Nanobody binding to a Rhizobium DUF982 protein

A valine on a helix of the target lies in the middle of this site, with hydrophobic neighbours on one side and a charged rim of aspartate, lysine and arginine on the other. The target is a DUF982 domain-containing protein from an unclassified Rhizobium, possibly one domain of it, and the binder is a nanobody. All structures and outcomes here are model predictions, and experiments might show something different.

Target sequence: MAFAPLGIAAQNGDEIHSINSIAQAIEYLTTKWPIRYGDAFEEALQACVDGVKGRVSPEQVRSAFLKAADAARMRVIP

Starting nanobody: QVQLQESGGGLVQPGGSLRLSCAASGTDISRDVLGWYRQAPGKERELVASIVFGDIKNYAESVEGRFTISRDNVKNTLYLQMNSLKPEDTAMYYCRDYDLYSWGQGTQVTVSS

Numbering runs sequentially along each chain, without an antibody scheme. Mutations are always in the binder, and each trial modifies the current lead, initially the starting design.

Trial 1 makes V52P in CDR2 and Y101S in CDR3. Binder V52 grazes target I26 and T30, while Y101 lies against target Q46, D50 and R55 and hydrogen bonds to the last two. In silico, affinity declines relative to the current lead. The proline rests against I26, the serine bonds only to Q46, and binder D99 loses its salt bridge to R55. Serine is probably too short to reach the charged rim, though the proline may also contribute.

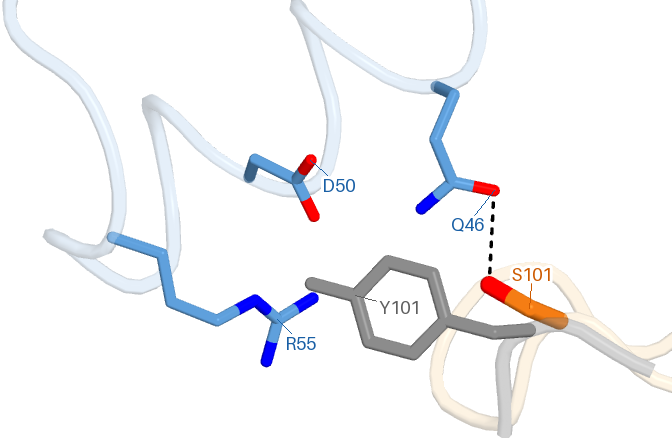
Y101S beside target Q46, D50 and R55, with the old side chain gray, the new one orange and target residues blue. In every panel, a dashed line is a polar contact in that particular model; the text follows the consensus of the predictions, so the two can differ.

Trial 2 pairs S50T in CDR2 with Y98G in CDR3. S50 only brushes target T30, whereas Y98 covers target L45, Q46 and V49 and bonds to Q46 through its backbone. Together, the mutations are predicted to impair binding severely. No reliable complex emerges. Removing a large ring from the hydrophobic face of the helix is the likelier cause.

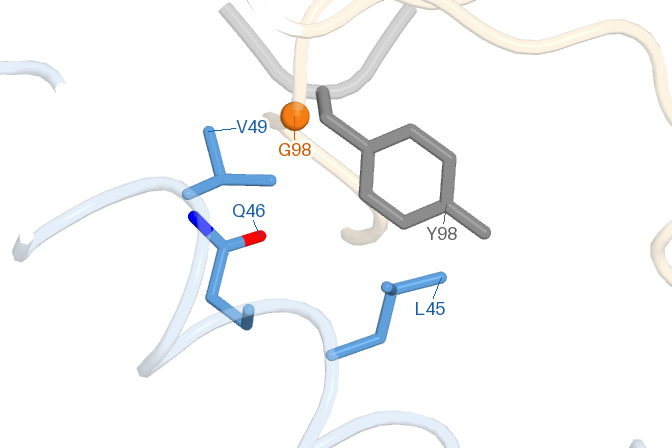
Y98G with target L45, Q46 and V49.

Trial 3 makes Y98P and D99G, replacing that same tyrosine and the aspartate that forms salt bridges with target K53 and R55. Incorporating both is expected to reduce affinity sharply. The binder's placement becomes uncertain, plausibly because the ring and the charge go at once, while proline and glycine both change the shapes the loop can adopt.

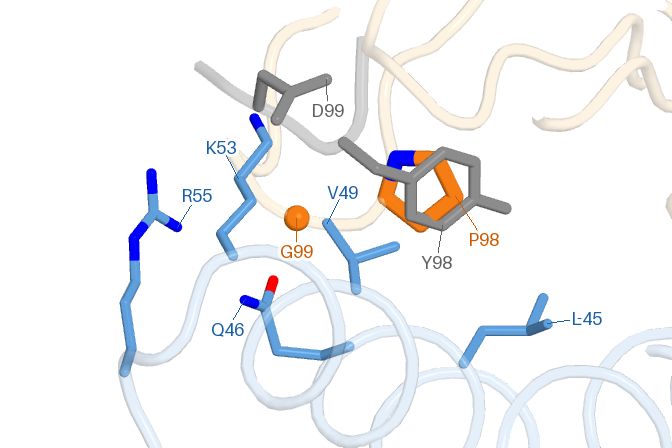
Y98P and D99G with target L45, Q46, V49, K53 and R55.

Trial 4 combines F53L in CDR2 with Y101H. F53 sits against target I26 and V52, and Y101 spans Q46, D50 and R55. Computed affinity is on par with the current lead, which stays in place. Leucine keeps the I26 contact, and histidine hydrogen bonds to all of the tyrosine's partners. Binder D99 trades its R55 salt bridge for a backbone hydrogen bond and settles against K53. One polar ring seems able to stand in for another at 101.

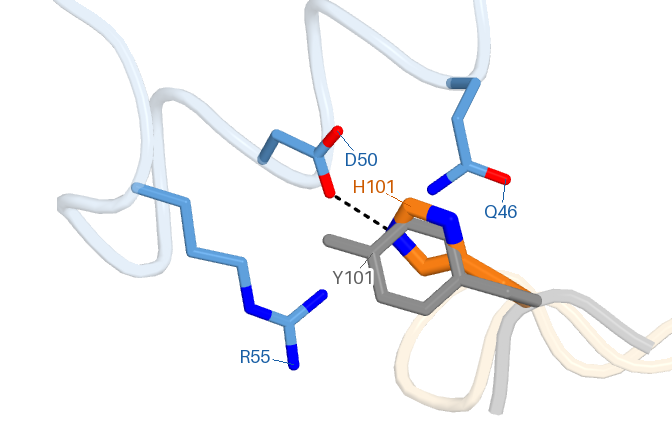
Y101H with target Q46, D50 and R55.

Trial 5 makes V33G in CDR1 and D99S. V33 touches target V49, the central valine, and D99 pairs with K53 and R55. In the model, the pair greatly weakens binding. With no dependable structure, the reason is an inference: glycine would leave V49 partly uncovered, and serine has no charge to offer the basic rim.

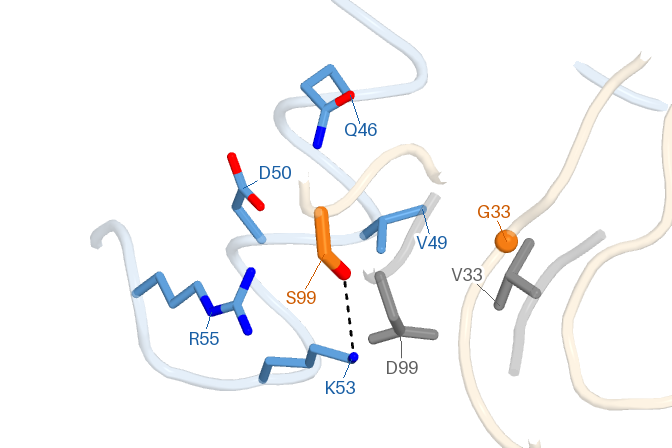
D99S and V33G with target Q46, V49, D50, K53 and R55.

Trial 6 replaces arginines with R31G in CDR1 and R96N in CDR3. R31 makes glancing contact with target K53, and R96 hydrogen bonds to target Q46. These mutations are expected to cut affinity substantially, and the complex cannot be modelled with confidence. R96N is the stronger suspect, since the shorter asparagine may not reach Q46.

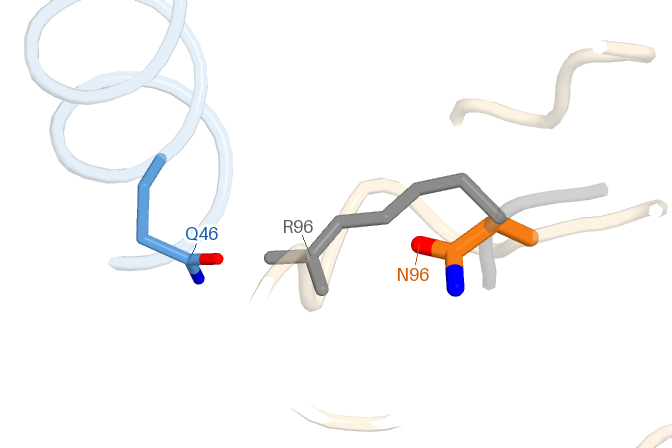
R96N with target Q46.

Trial 7 makes V33I and Y98S, changing two residues that touch target V49, the tyrosine also covering L45 and Q46. Predicted affinity falls below that of the current lead. No clear binding arrangement is found. Serine probably cannot replace the ring's broad surface, though the isoleucine could share the blame.

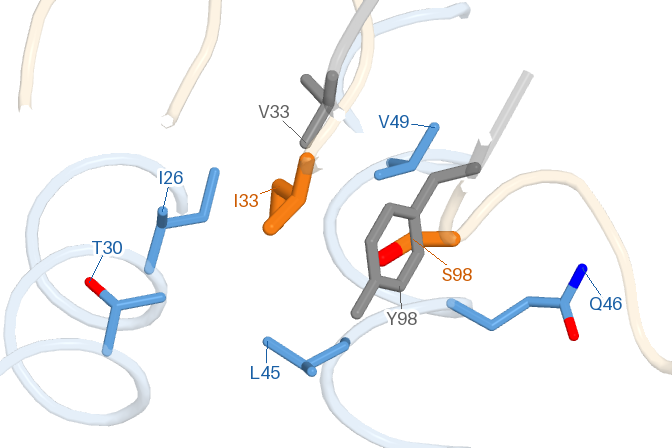
Y98S and V33I with target I26, T30, L45, Q46 and V49.

Trial 8 puts V33I, at the V49 contact, together with S50E, at the light contact with target T30. In this binder, the pair is predicted to impair binding, and the modelled complex is again unreliable. Glutamate may bring an unpartnered charge into the interface, or isoleucine may fit poorly at 33. Neither is tested alone.

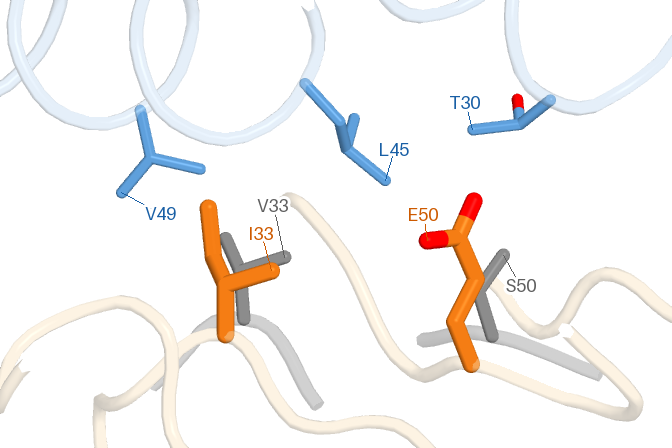
V33I and S50E with target T30, L45 and V49.

Trial 9 makes V52S and N58S in CDR2. Binder V52 skims target I26 and T30, while N58 hydrogen bonds to T30 and leans on T30 and T31. Incorporating them is expected to leave affinity about the same, and neither is kept. S52 brushes I26, and S58 gives up T31 but stays against T30 and bonds to its backbone. A small polar residue appears sufficient at 58.

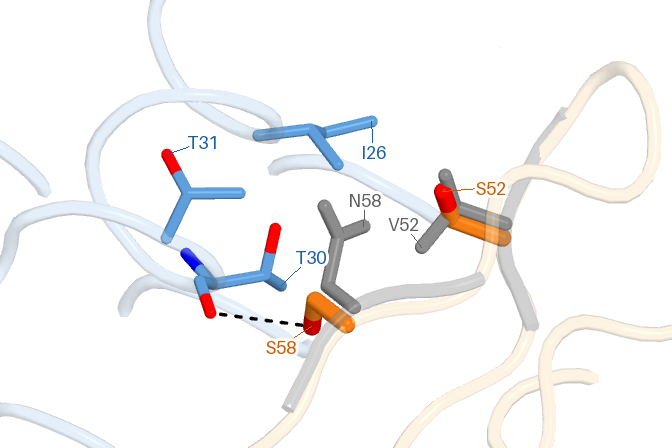
N58S and V52S with target I26, T30 and T31.

Trial 10 combines F53R, at the contact with target I26 and V52, with N58S, beside T30 and T31. In silico, the variant matches the current lead without replacing it. The arginine only grazes target V52 and K53, S58 again bonds to the T30 backbone, and binder D99 shifts as in trial 4. Losing the ring at so little cost suggests that position 53 is not a main anchor.

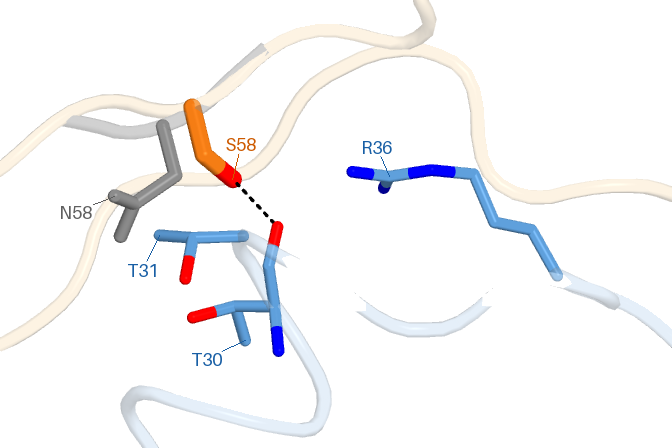
N58S with target T30, T31 and R36.

Trial 11 makes R96G and Y98H. Both old residues hydrogen bond to target Q46, and the tyrosine also covers L45 and V49. The pair is predicted to damage binding badly, leaving no trustworthy structure. Glycine removes the arginine's bond outright, and histidine is smaller and more polar than tyrosine, so either could be responsible.

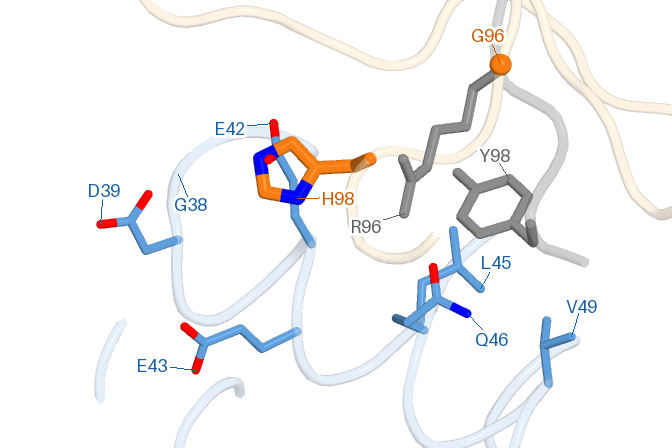
Y98H and R96G, laid onto the earlier design's position, with target G38, D39, E42, E43, L45, Q46 and V49.

Trial 12 makes R31G and V33F in CDR1, where R31 brushes target K53 and V33 touches V49. Incorporating them is expected to boost affinity greatly, and the variant becomes the current lead. G31 has no steady contact, but F33 reaches target I26, V49, V52 and K53. Elsewhere, binder D32 forms a salt bridge with K53, F53 gains target A23, and the Y59 backbone bonds to target R36. The flat ring probably fills a hydrophobic patch that smaller side chains cannot span, although removing a positive charge near K53 may also help. The presence of R31G here further points to R96N as the problem in trial 6.

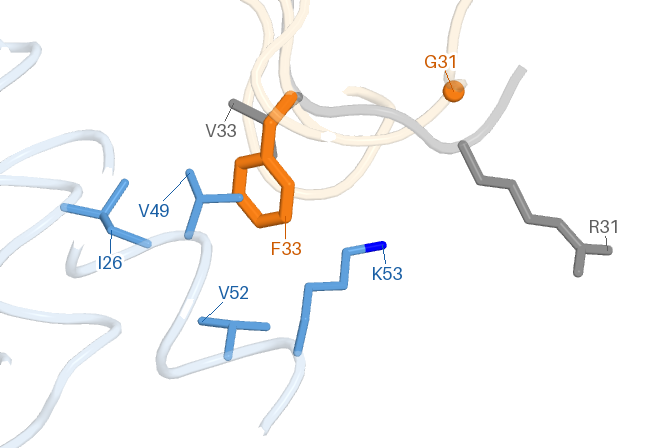
V33F and R31G with target I26, V49, V52 and K53.

Trial 13 makes R96F and Y101L. R96 hydrogen bonds to target Q46, and Y101 to D50 and R55. Computed affinity drops far below that of the current lead, and the binder has no well-defined placement. Neither new side chain can hydrogen bond, which likely suits this polar stretch poorly.

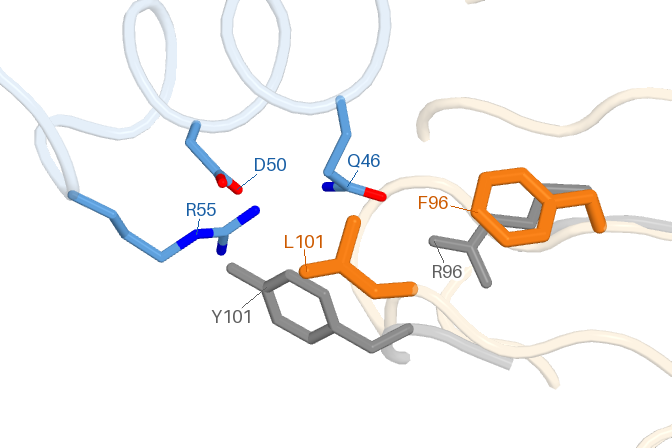
Y101L and R96F, laid onto the earlier design's position, with target Q46, D50 and R55.

Trial 14 makes F53N and Y101N. F53 now touches target A23, I26 and V52, and Y101 still spans Q46, D50 and R55. The mutations are predicted to impair binding heavily. N53 has no lasting contact, N101 merely brushes Q46, and binder Y98 no longer lies against Q46. Binder Y37 gains a hydrogen bond and R96 a salt bridge, both to target E42, without making up the loss. Since 53 accepts leucine and arginine, the short side chain at 101 is the likelier cause.

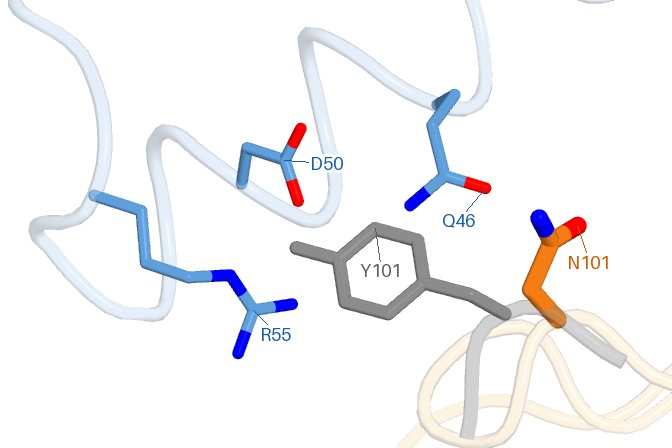
Y101N with target Q46, D50 and R55.

Trial 15 pairs N58S with L100E in CDR3. N58 contacts target T30 and T31, while L100 has no steady partner. Incorporating the pair is expected to raise affinity, and this variant becomes the current lead. S58 bonds to the T30 backbone, and E100 makes no stable contact. Binder L47 and A60 close in on target R36, with L47 adding a backbone hydrogen bond, while the Y59 bond and the D32–K53 and D99–R55 salt bridges disappear. The contacts do not clearly explain the gain. N58S brought no improvement in its earlier pairings, so E100 may contribute, perhaps through charge near the basic rim.

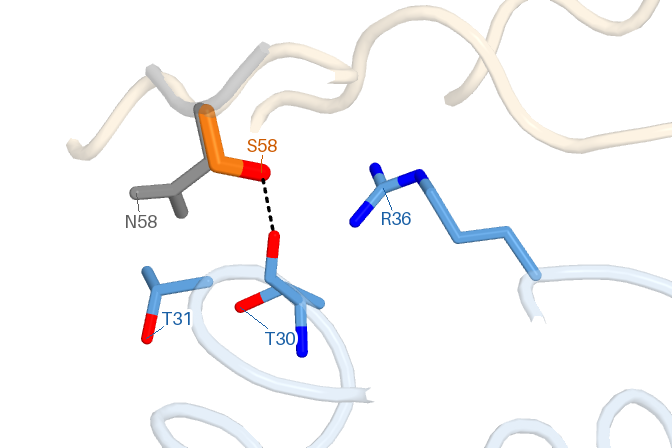
N58S with target T30, T31 and R36.

Trial 16 makes D32H in CDR1 and I56T in CDR2, at positions with no steady target contact in the current lead. In silico, affinity is about level, and the lead is unchanged. H32 grazes target K53 and T56 stays clear of the target. The binder's G31 backbone bonds to K53, while F33 loses I26. Both positions seem peripheral.

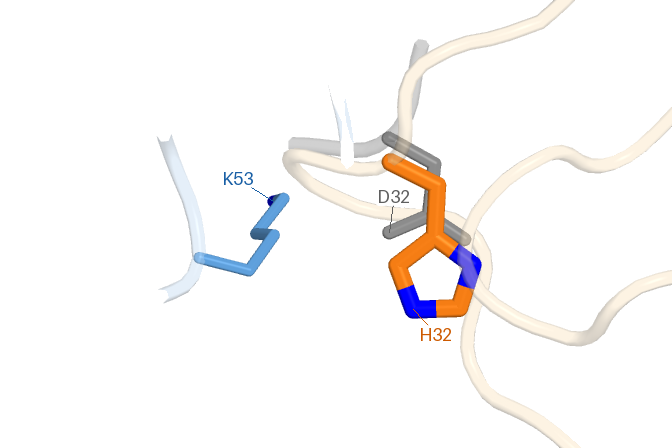
D32H with target K53.

Trial 17 makes F53I and Y59E in CDR2. F53 rests on target A23, I26 and V52, and Y59 lightly touches R36. The pair has no appreciable predicted effect on binding and is not carried forward. Isoleucine keeps the same partners, suggesting that a ring is unnecessary, and E59 only skims T30 and R36. Binder G31 and D99 gain contacts with K53, and binder Y37 bonds to E42, with no net benefit.

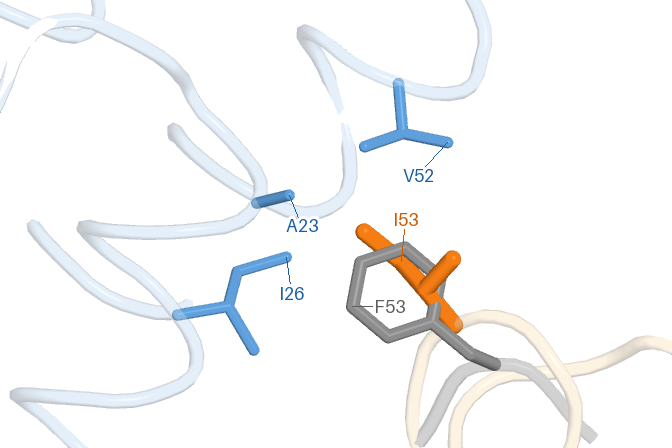
F53I with target A23, I26 and V52.

Trial 18 makes Y98W and D99S. Y98 covers target L45 and V49, D99 forms a salt bridge with K53, and their backbones bond to Q46 and R55 respectively. Incorporating them is not expected to alter affinity much, so the lead stands. Tryptophan reproduces the tyrosine's contacts, and serine keeps the backbone bond and lies against K53, which binder F33 no longer touches. A large ring seems to be what 98 needs. The charge at 99 looks dispensable in this setting, hinting that V33G mattered more in trial 5.

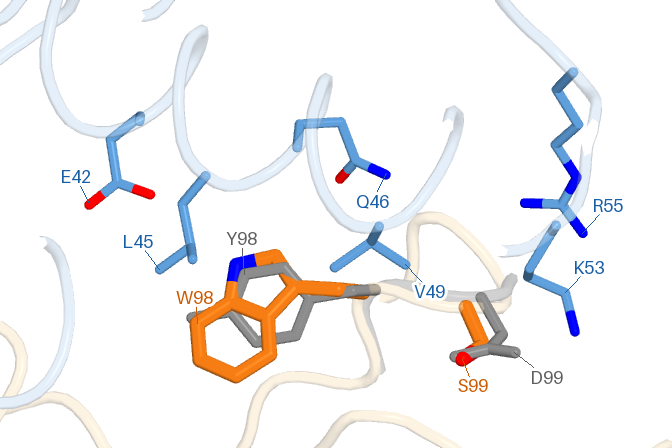
Y98W and D99S with target E42, L45, Q46, V49, K53 and R55.

The best design overall comes from trial 15 and carries R31G, V33F, N58S and L100E. It is predicted to bind far better than the start, with a confidently modelled interface.

Final nanobody: QVQLQESGGGLVQPGGSLRLSCAASGTDISGDFLGWYRQAPGKERELVASIVFGDIKSYAESVEGRFTISRDNVKNTLYLQMNSLKPEDTAMYYCRDYDEYSWGQGTQVTVSS

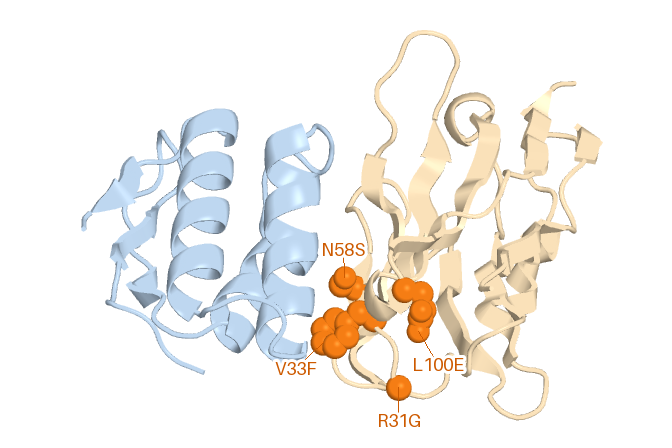
The final complex, with the target pale blue, the binder pale orange and side chains that differ from the start as orange spheres.

The predictions favor large aromatic side chains on either side of target V49: phenylalanine at binder 33, reaching target I26, V52 and K53, and tyrosine or tryptophan at 98, covering L45. On the polar side, they favor arginine at 96 for Q46 and a hydrogen-bonding ring, tyrosine or histidine, at 101 for D50 and R55. Binder 53 accepts several larger side chains, 58 suits serine or asparagine against T30, and 99 can be aspartate or, in the setting of trial 18, serine. The framework completes the interface, with binder Y37 against target E42, E44 and E46 against target Y37, L47 against R36 and F41, and A60 against R36.

The predictions disfavor glycine or isoleucine at 33, smaller residues at 98, replacing R96, and short or purely hydrophobic side chains at 101. Substitutions at 50 also appear only in weaker variants. Because every trial changes two residues, these preferences for single positions remain inferences.